# Reading a nanobody interface on a thioesterase

The target is a thioesterase from Phycisphaerales, possibly one domain of the full protein: MNVAHHSSYAVWMEIARTDMLRRDGTSYAKLEEQGTYFVVARMSIRYRKPAKYDDDLTVRCWIDTCSGAKLDHAYEIKRGNDLIATAETTLVCVNKNGNIQPIPGGAVN

The starting binder is a nanobody of 114 residues: QVQLVESGGGLVQVGGSLRLSCVVSGSIRALGLIGWYRQAPGKRREMVADITIFGLTNYAGSVKGRFTISRDNAKKTSYLQMNNVKPEDTGVYYCRLENPDVYWGQGTQVTVSS

In silico complex, binder last:
Amino acid sequence: MNVAHHSSYAVWMEIARTDMLRRDGTSYAKLEEQGTYFVVARMSIRYRKPAKYDDDLTVRCWIDTCSGAKLDHAYEIKRGNDLIATAETTLVCVNKNGNIQPIPGGAVN
Amino acid sequence: QVQLVESGGGLVQVGGSLRLSCVVSGSIRALGLIGWYRQAPGKRREMVADITIFGLTNYAGSVKGRFTISRDNAKKTSYLQMNNVKPEDTGVYYCRLENPDVYWGQGTQVTVSS
Repeated sequence: MNVAHHSSYAVWMEIARTDMLRRDGTSYAKLEEQGTYFVVARMSIRYRKPAKYDDDLTVRCWIDTCSGAKLDHAYEIKRGNDLIATAETTLVCVNKNGNIQPIPGGAVN
Repeated sequence: QVQLVESGGGLVQVGGSLRLSCVVSGSIRALGLIGWYRQAPGKRREMVADITIFGLTNYAGSVKGRFTISRDNAKKTSYLQMNNVKPEDTGVYYCRLENPDVYWGQGTQVTVSS
């Protein structure tokens, strides 16, 4: 059996978040140049079915909530129409010194 | 089940101002990337402005310095302030939201008269 390792899901979710920023015309690097950093504070994964390394999986990622210093994403991991897993992450905005700060623009909006 | 409703379009004199609003409703809890596109008759729909969840803005060169995009996340609303309008600003203005699917509004007509 070539069942995917747990850590593969975390990597897939990070790629999905990064790709969403890139499509929006920004990046974690650009945000960091502006003094905006994110750390993963929480990750929750609900496994529905096992996945194999060679499976053709699709990851849907969206912003679920954004309030104060917290940015929540939600995820669906599918094989075709087959829901393999769901997940959530909470990112916390910090400055270059590691101190929690409000997400820029979120408070302005 | 996500709806985008534009408002504030109409007739405006050259050099005048107009403010467009886009209200998002439905099953979405947070706005993602939200922005404004426009289409004049016989032309392709073009980006005018967008704004990320982080407040980073991007503008088409033709509107920089004249238009300002903003967002109010609590009201799930985006605004486009159009100042010093020109005849080439005439067209249908569409709101676009991406999170993660792309949603479009029905559009609101802006007509700049000399």

Numbering runs sequentially along each chain and follows no antibody scheme. The site on the target combines helix residues (Leu21, Arg23, Asp24, Leu31), strand residues (Phe38, Arg60 to Asp64, Cys66) and loop residues (Gly25, Thr26, Ile103 to Gly105). The nanobody reaches it with all three binding loops, CDR1, CDR2 and CDR3.

Every structure and binding effect here is a computed estimate, and none has been measured. Each mutant is built on, and compared with, the best design so far, which we call the template. Mutations are always in the binder.

## 1. Gly55Asn and Pro100Glu

This mutant is predicted to bind much more weakly, and it cannot be placed reliably on the target. In the template, Gly55 in CDR2 skims the target's Pro104 and Gly105, while Pro100 in CDR3 rests against its Arg60, Cys61 and Trp62. Glutamate replaces a rigid ring with a flexible, charged chain, which may unsettle CDR3, though either mutation could be responsible.

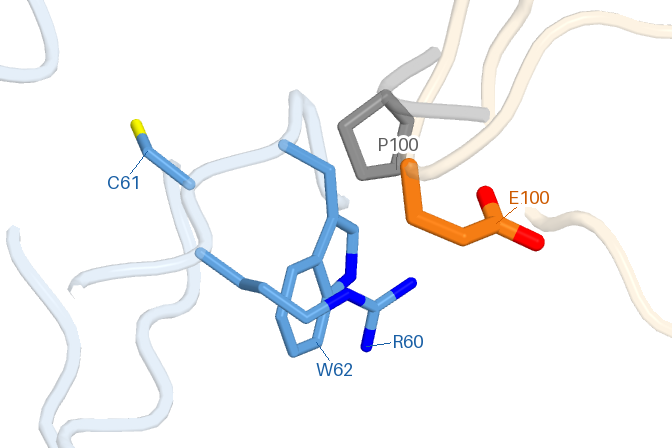
Pro100Glu overlaid on the template's pose near Arg60, Cys61 and Trp62, with the old side chain gray, the new one orange and target residues blue. The close-ups each come from a single predicted structure, whose polar contacts are dashed; a bond that most other predictions lack is treated as absent in the text.

## 2. Pro100Ala and Asp101Gly

Predicted binding is again far weaker, with no dependable pose. The pair removes both the proline ring and the carboxylate through which binder Asp101 forms a salt bridge with target Arg60. CDR3 plausibly loses stiffness and a charged anchor at once.

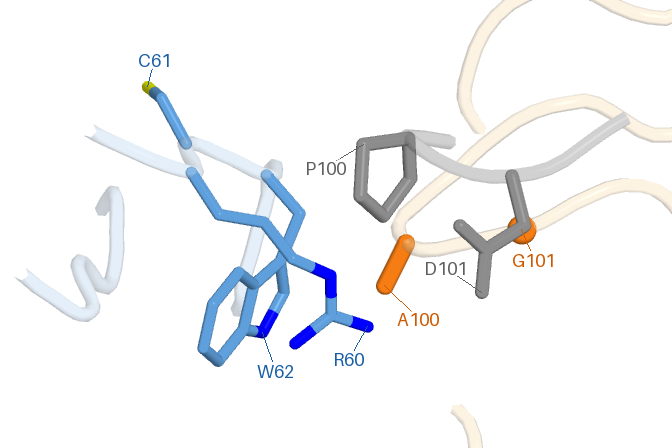
Pro100Ala and Asp101Gly beside the target's Arg60, Cys61 and Trp62.

## 3. Ala30Ser and Pro100Val

The mutant is predicted to bind more weakly, and its position is uncertain. Ala30 in the template's CDR1 only grazes the target's Ile63, Asp64 and Thr65. Valine keeps position 100 hydrophobic but cannot restrain the backbone as proline does. That may be the problem, although the serine could contribute.

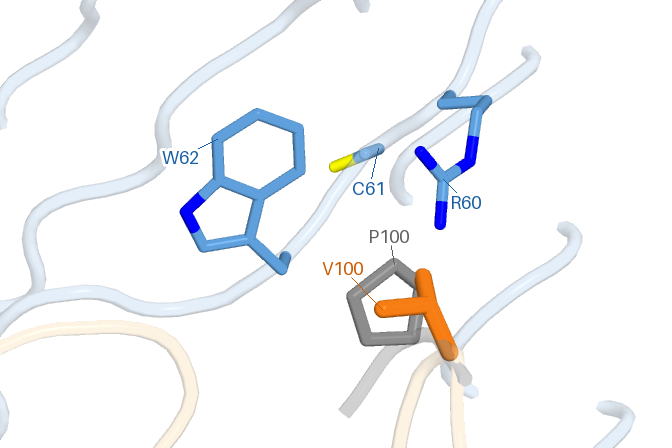
Pro100Val with the target's Arg60, Cys61 and Trp62.

## 4. Leu33Thr

On its own, this CDR1 mutation gives weaker predicted binding and an unresolved pose. The template's Leu33 leans on target Asp24. Threonine is shorter, more polar and branched next to the backbone, so it probably fills that space poorly.

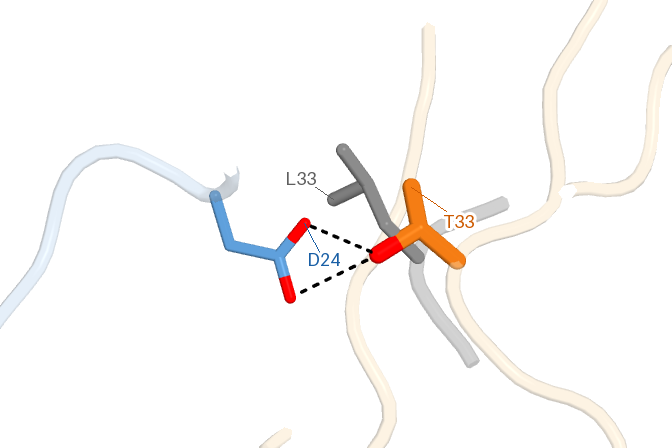
Leu33Thr next to the target's Asp24.

## 5. Thr52Asn and Gly55Gln

Together, these CDR2 mutations are predicted to make the nanobody bind more tightly. Thr52 hardly reaches target Asp24, whereas Asn52 sits against it and hydrogen bonds to its backbone. Gln55 does the same with target Gly105, which the glycine only skims. Nearby, binder Ile53 shifts from target Cys66 to Leu71, and binder Glu98 draws closer against target Arg23.

Amide side chains suit exposed backbone, offering hydrogen bonds without adding charge. Either or both may account for the gain, and both enter the template.

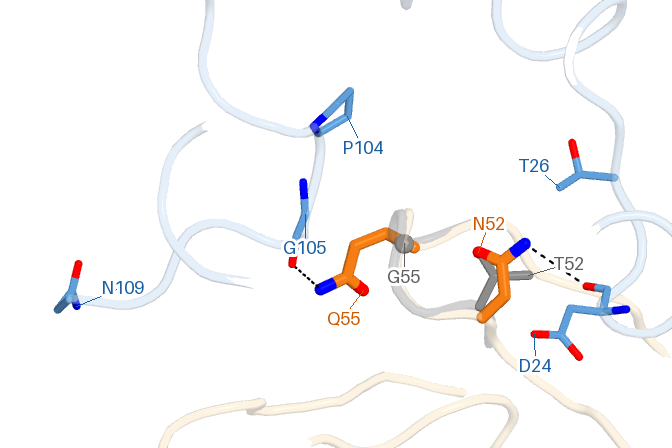
Thr52Asn and Gly55Gln among the target's Asp24, Thr26, Pro104 and Gly105.

## 6. Leu33Phe and Phe54Tyr

This pair is expected to bind more weakly. Phe33 still meets target Asp24. In CDR2, the template's Phe54 occupies a hydrophobic pocket formed by the target's Leu21, Leu31, Phe38, Leu71 and Ile103, and tyrosine stays there but trades Leu71 for Thr26. Binder Glu98 also loses its salt bridge and packing with target Arg23. Extra bulk at either position could be displacing the loops.

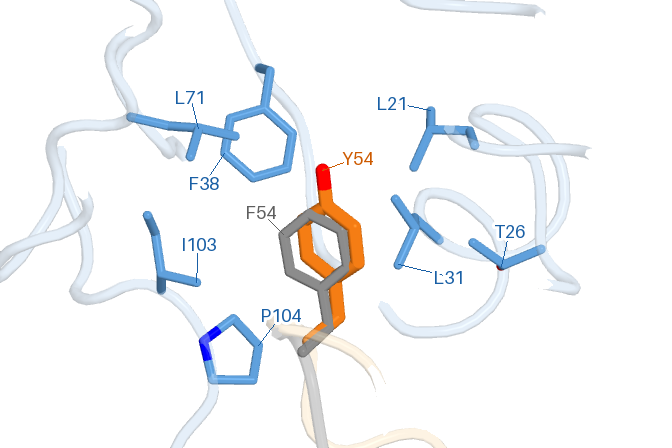
Phe54Tyr among target residues including Leu21, Thr26, Leu31, Phe38, Leu71 and Ile103.

## 7. Ala30Asp and Asn52Thr

The prediction is weaker binding. Restoring threonine gives up the hydrogen bond to the backbone of target Asp24, while Asp30 finds no lasting partner and may be repelled by target Asp64. Binder Ile53 regains target Cys66. The result fits a useful role for Asn52 without isolating it.

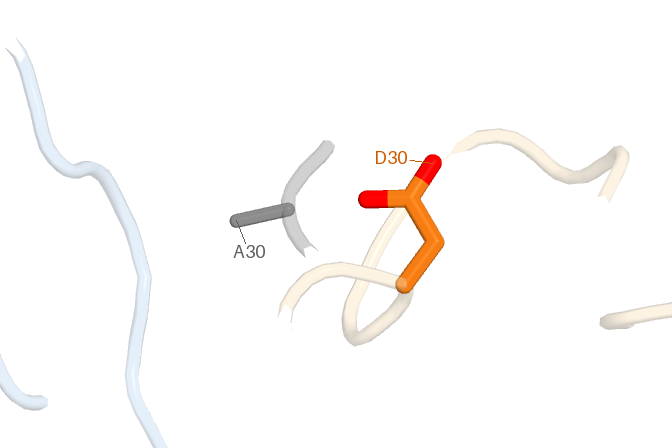
Ala30Asp, with the old binder overlaid on the new pose and no target residue near enough to draw.

## 8. Leu33Ile

Merely moving a methyl group yields a mutant predicted to bind much more weakly. Ile33 still touches target Asp24, and binder Glu98 no longer lies snugly against target Arg23. Those contacts hardly explain so large a drop. Isoleucine branches next to the backbone, as threonine does, so leucine's shape may matter more than hydrophobicity alone.

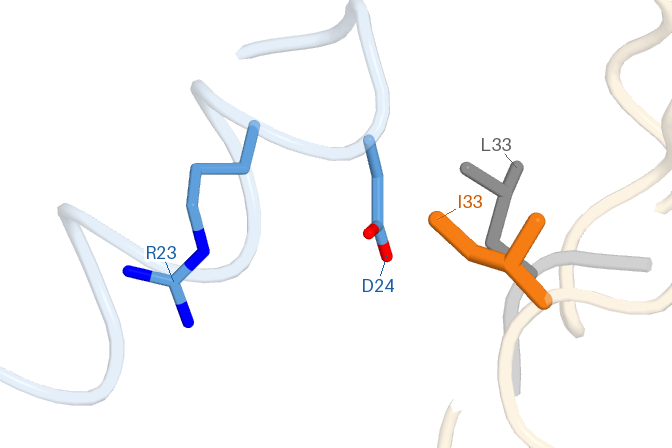
Leu33Ile near the target's Arg23 and Asp24.

## 9. Arg29Ala and Gly32Ala

With these two alanines in CDR1, the nanobody is predicted to bind more tightly. Ala29 stays against target Asp64 but gives up the arginine's salt bridge. Ala32 sets a methyl group on target Ile63, which glycine scarcely reaches, and binder Ile53 moves from target Leu71 back to Cys66.

Exposed salt bridges often earn little, because water competes for both charges, while replacing a glycine can steady a loop. We cannot divide the credit, and both mutations are carried forward.

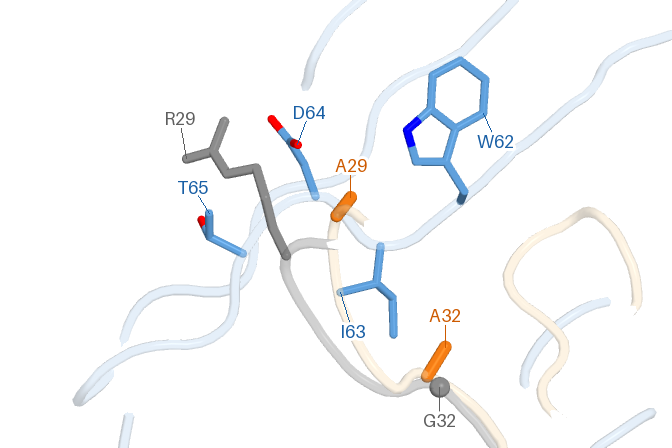
Arg29Ala and Gly32Ala along the target's Trp62, Ile63, Asp64 and Thr65.

## 10. Ala29Val and Phe54Tyr

Modelled binding becomes much weaker. Val29 keeps the contact with target Asp64, and Tyr54 remains in the pocket but loses target Ile103. Burying a hydroxyl among hydrophobic residues is costly, which would fit both tyrosine mutants, but each carries a second mutation.

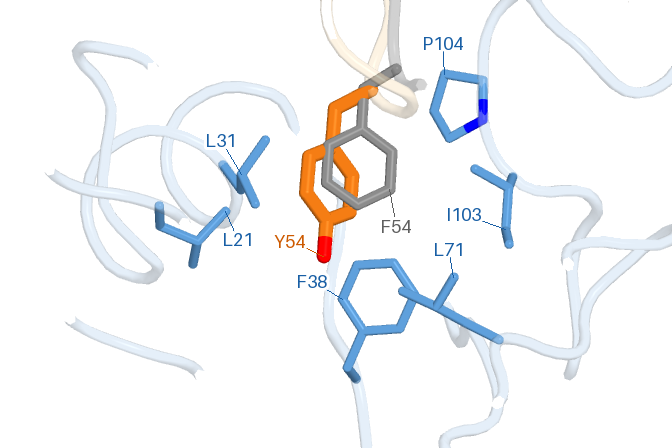
Phe54Tyr with the target's Leu21, Leu31, Phe38, Leu71, Ile103 and Pro104.

## 11. Leu56Ser

Shortening this CDR2 side chain is predicted to weaken binding. Leu56 lies against target Thr26, whereas serine only brushes Thr26 and Asp24. The binder's Leu33 and Glu98 also lose their packing against target Arg23, suggesting that Leu56 helps seat more than its own loop.

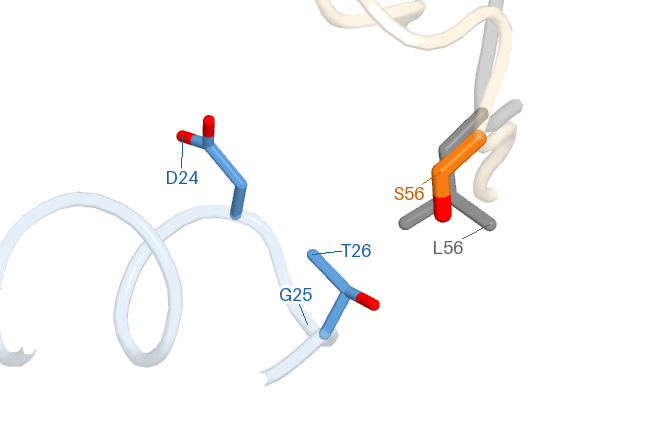
Leu56Ser beside the target's Asp24, Gly25 and Thr26.

## 12. Ala32Tyr and Phe54Trp

This mutant is expected to bind far more weakly. Tyr32 extends beyond target Ile63 to Met20 and Asp24. Trp54 picks up target Asp24 and Thr26 but leaves Leu71 and Ile103, and both new rings hydrogen bond to Asp24.

Meanwhile, binder Asn52 switches from the side chain of Asp24 to its backbone, binder Ala29 slides from target Asp64 to Thr65, and binder Leu33 leaves target Arg23. The new bonds seem to come at the price of a crowded, shifted interface.

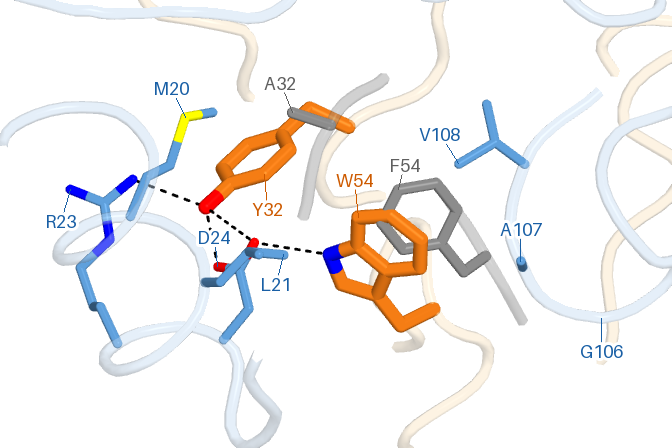
Ala32Tyr and Phe54Trp near target residues including Met20, Leu21, Arg23 and Asp24.

## 13. Pro100Ser

Serine here is predicted to bind much more weakly than proline. It gains a hydrogen bond to target Arg60 but loses the ring's contact with target Trp62, and binder Ala32 comes away from target Ile63. This single mutation isolates the proline, whose rigidity and fit against tryptophan are the likely assets. Glutamate, alanine and valine all lack that ring too.

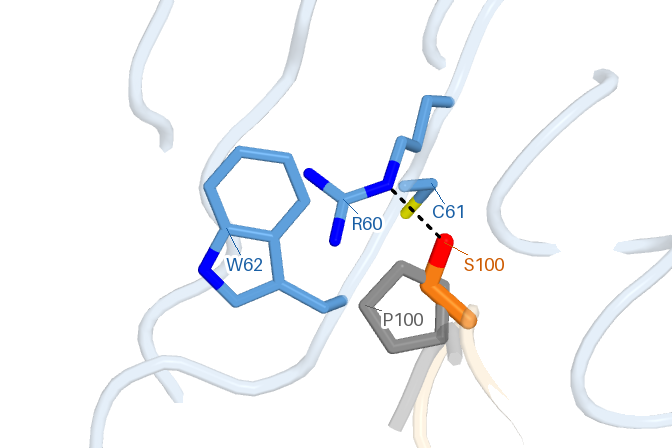
Pro100Ser facing the target's Arg60, Cys61 and Trp62.

## 14. Ala29Ser and Leu33Ile

Predicted binding falls sharply. Ser29 hydrogen bonds to the backbone of target Asp64, while Ile33 touches target Asp24 in place of Arg23, where this template's leucine rests. Binder Asn52 loses its hydrogen bond to Asp24, and binder Glu98 loosens against Arg23. Leu33Ile was costly alone, so it is the likelier cause.

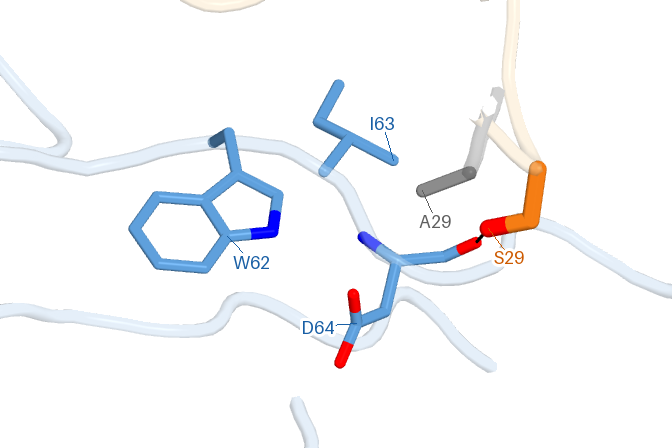
Ala29Ser next to the target's Trp62, Ile63 and Asp64.

## 15. Phe54Met

The methionine mutant is predicted to bind more tightly, and it becomes the template. Met54 keeps the target's Leu31, Phe38 and Ile103 but lets go of Leu21 and Leu71, and binder Glu98 loses some packing against target Arg23. Lost contacts do not explain a gain. Perhaps a slim, flexible hydrophobic chain enters the pocket with less strain than a ring, which would also fit the tyrosine and tryptophan results.

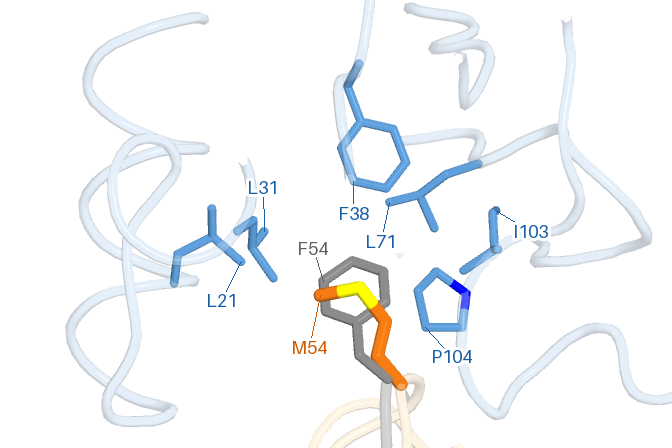
Phe54Met among the target's Leu21, Leu31, Phe38, Leu71, Ile103 and Pro104.

## 16. Leu56Trp and Asp101Thr

The pair gives much weaker predicted binding and no trustworthy pose. Tryptophan may be too large for the spot leucine occupies on target Thr26, and neutral threonine cannot keep the salt bridge to target Arg60. Either could be enough.

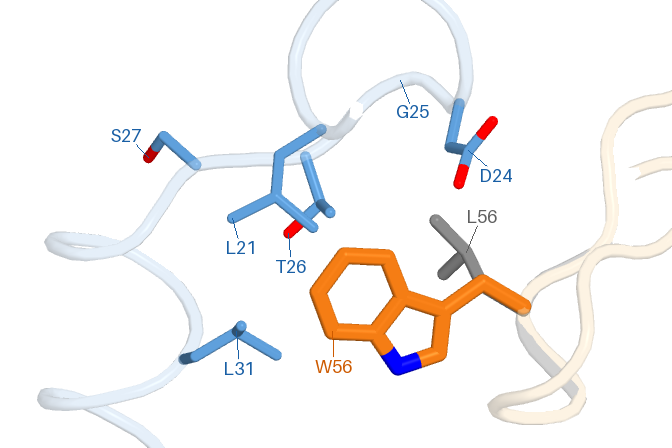
Leu56Trp overlaid on the template's pose near target residues including Asp24, Gly25, Thr26 and Ser27.

## 17. Glu98Tyr

After this CDR3 mutation, the nanobody is predicted to bind far more weakly. Tyr98 lies against target Arg23 and makes a backbone hydrogen bond with it, but the glutamate's salt bridge is gone. An aromatic contact appears to be a poor substitute for the opposite charge here.

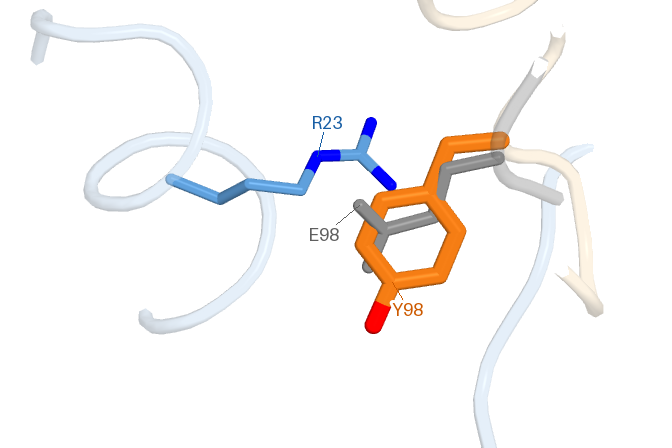
Glu98Tyr against the target's Arg23.

## 18. Leu56Asp

Aspartate brings a large predicted loss of binding and leaves the pose in doubt. It removes leucine's hydrophobic contact with target Thr26 and would put a negative charge near target Asp24. Repulsion could explain why it fares worse than serine did on an earlier template.

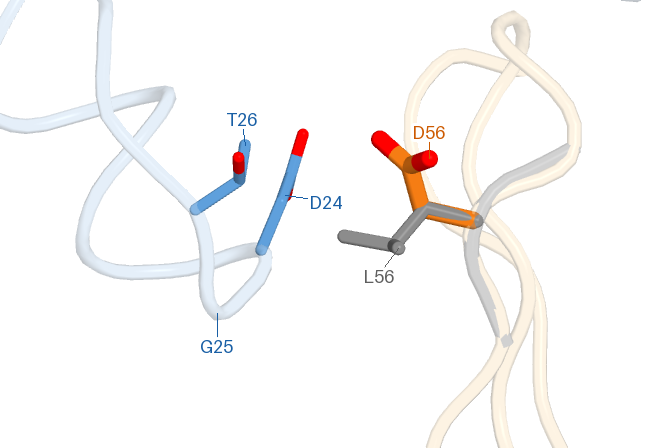
Leu56Asp overlaid on the template's pose beside the target's Asp24, Gly25 and Thr26.

## What this target wants

The best design is mutant 15, which carries Arg29Ala, Gly32Ala, Thr52Asn, Phe54Met and Gly55Gln: QVQLVESGGGLVQVGGSLRLSCVVSGSIAALALIGWYRQAPGKRREMVADINIMQLTNYAGSVKGRFTISRDNAKKTSYLQMNNVKPEDTGVYYCRLENPDVYWGQGTQVTVSS

It is predicted to bind much more tightly than the starting nanobody, and its interface is modelled with confidence.

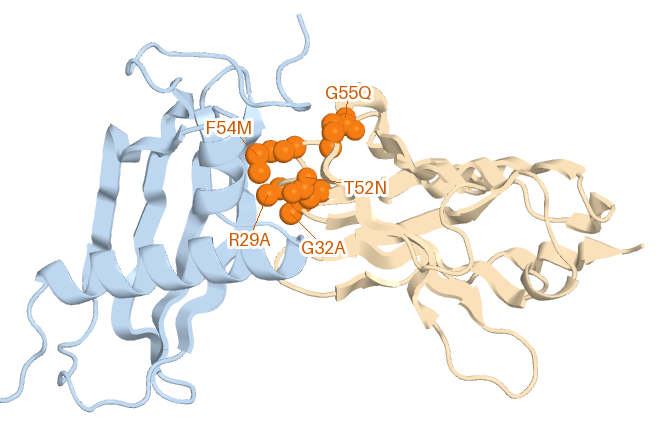
The final complex, with the target pale blue, the binder pale orange and side chains that differ from the start as orange spheres.

In CDR3, the predictions favor the original residues. Binder Glu98 and Asp101 pair with target Arg23 and Arg60, Pro100 rests on target Trp62, and Asn99 hydrogen bonds to the backbone of target Ile63. Glu98 and Pro100 are supported by single mutations, while Asp101 was only changed in pairs.

In CDR2, they favor a flexible hydrophobic methionine at position 54 for the target's Leu31, Phe38 and Ile103, and leucine at 56 against its Thr26. Binder Ile53, never varied, covers target Ile63 and Cys66. Neutral amides at 52 and 55, adopted together, meet target Asp24 and Gly105.

In CDR1, they favor alanines at 29, 30 and 32 along target Ile63 and Asp64, though the evidence comes from paired mutations. Position 33 prefers leucine, which ends up against target Arg23.

The predictions argue against replacing Pro100, removing the CDR3 acids, branching next to the backbone at 33, placing a small polar or acidic residue at 56 and, less certainly, using larger rings at 32 or 54. An added hydrogen bond is no guarantee of a gain on this surface, where the shape of a side chain often seems to count for more.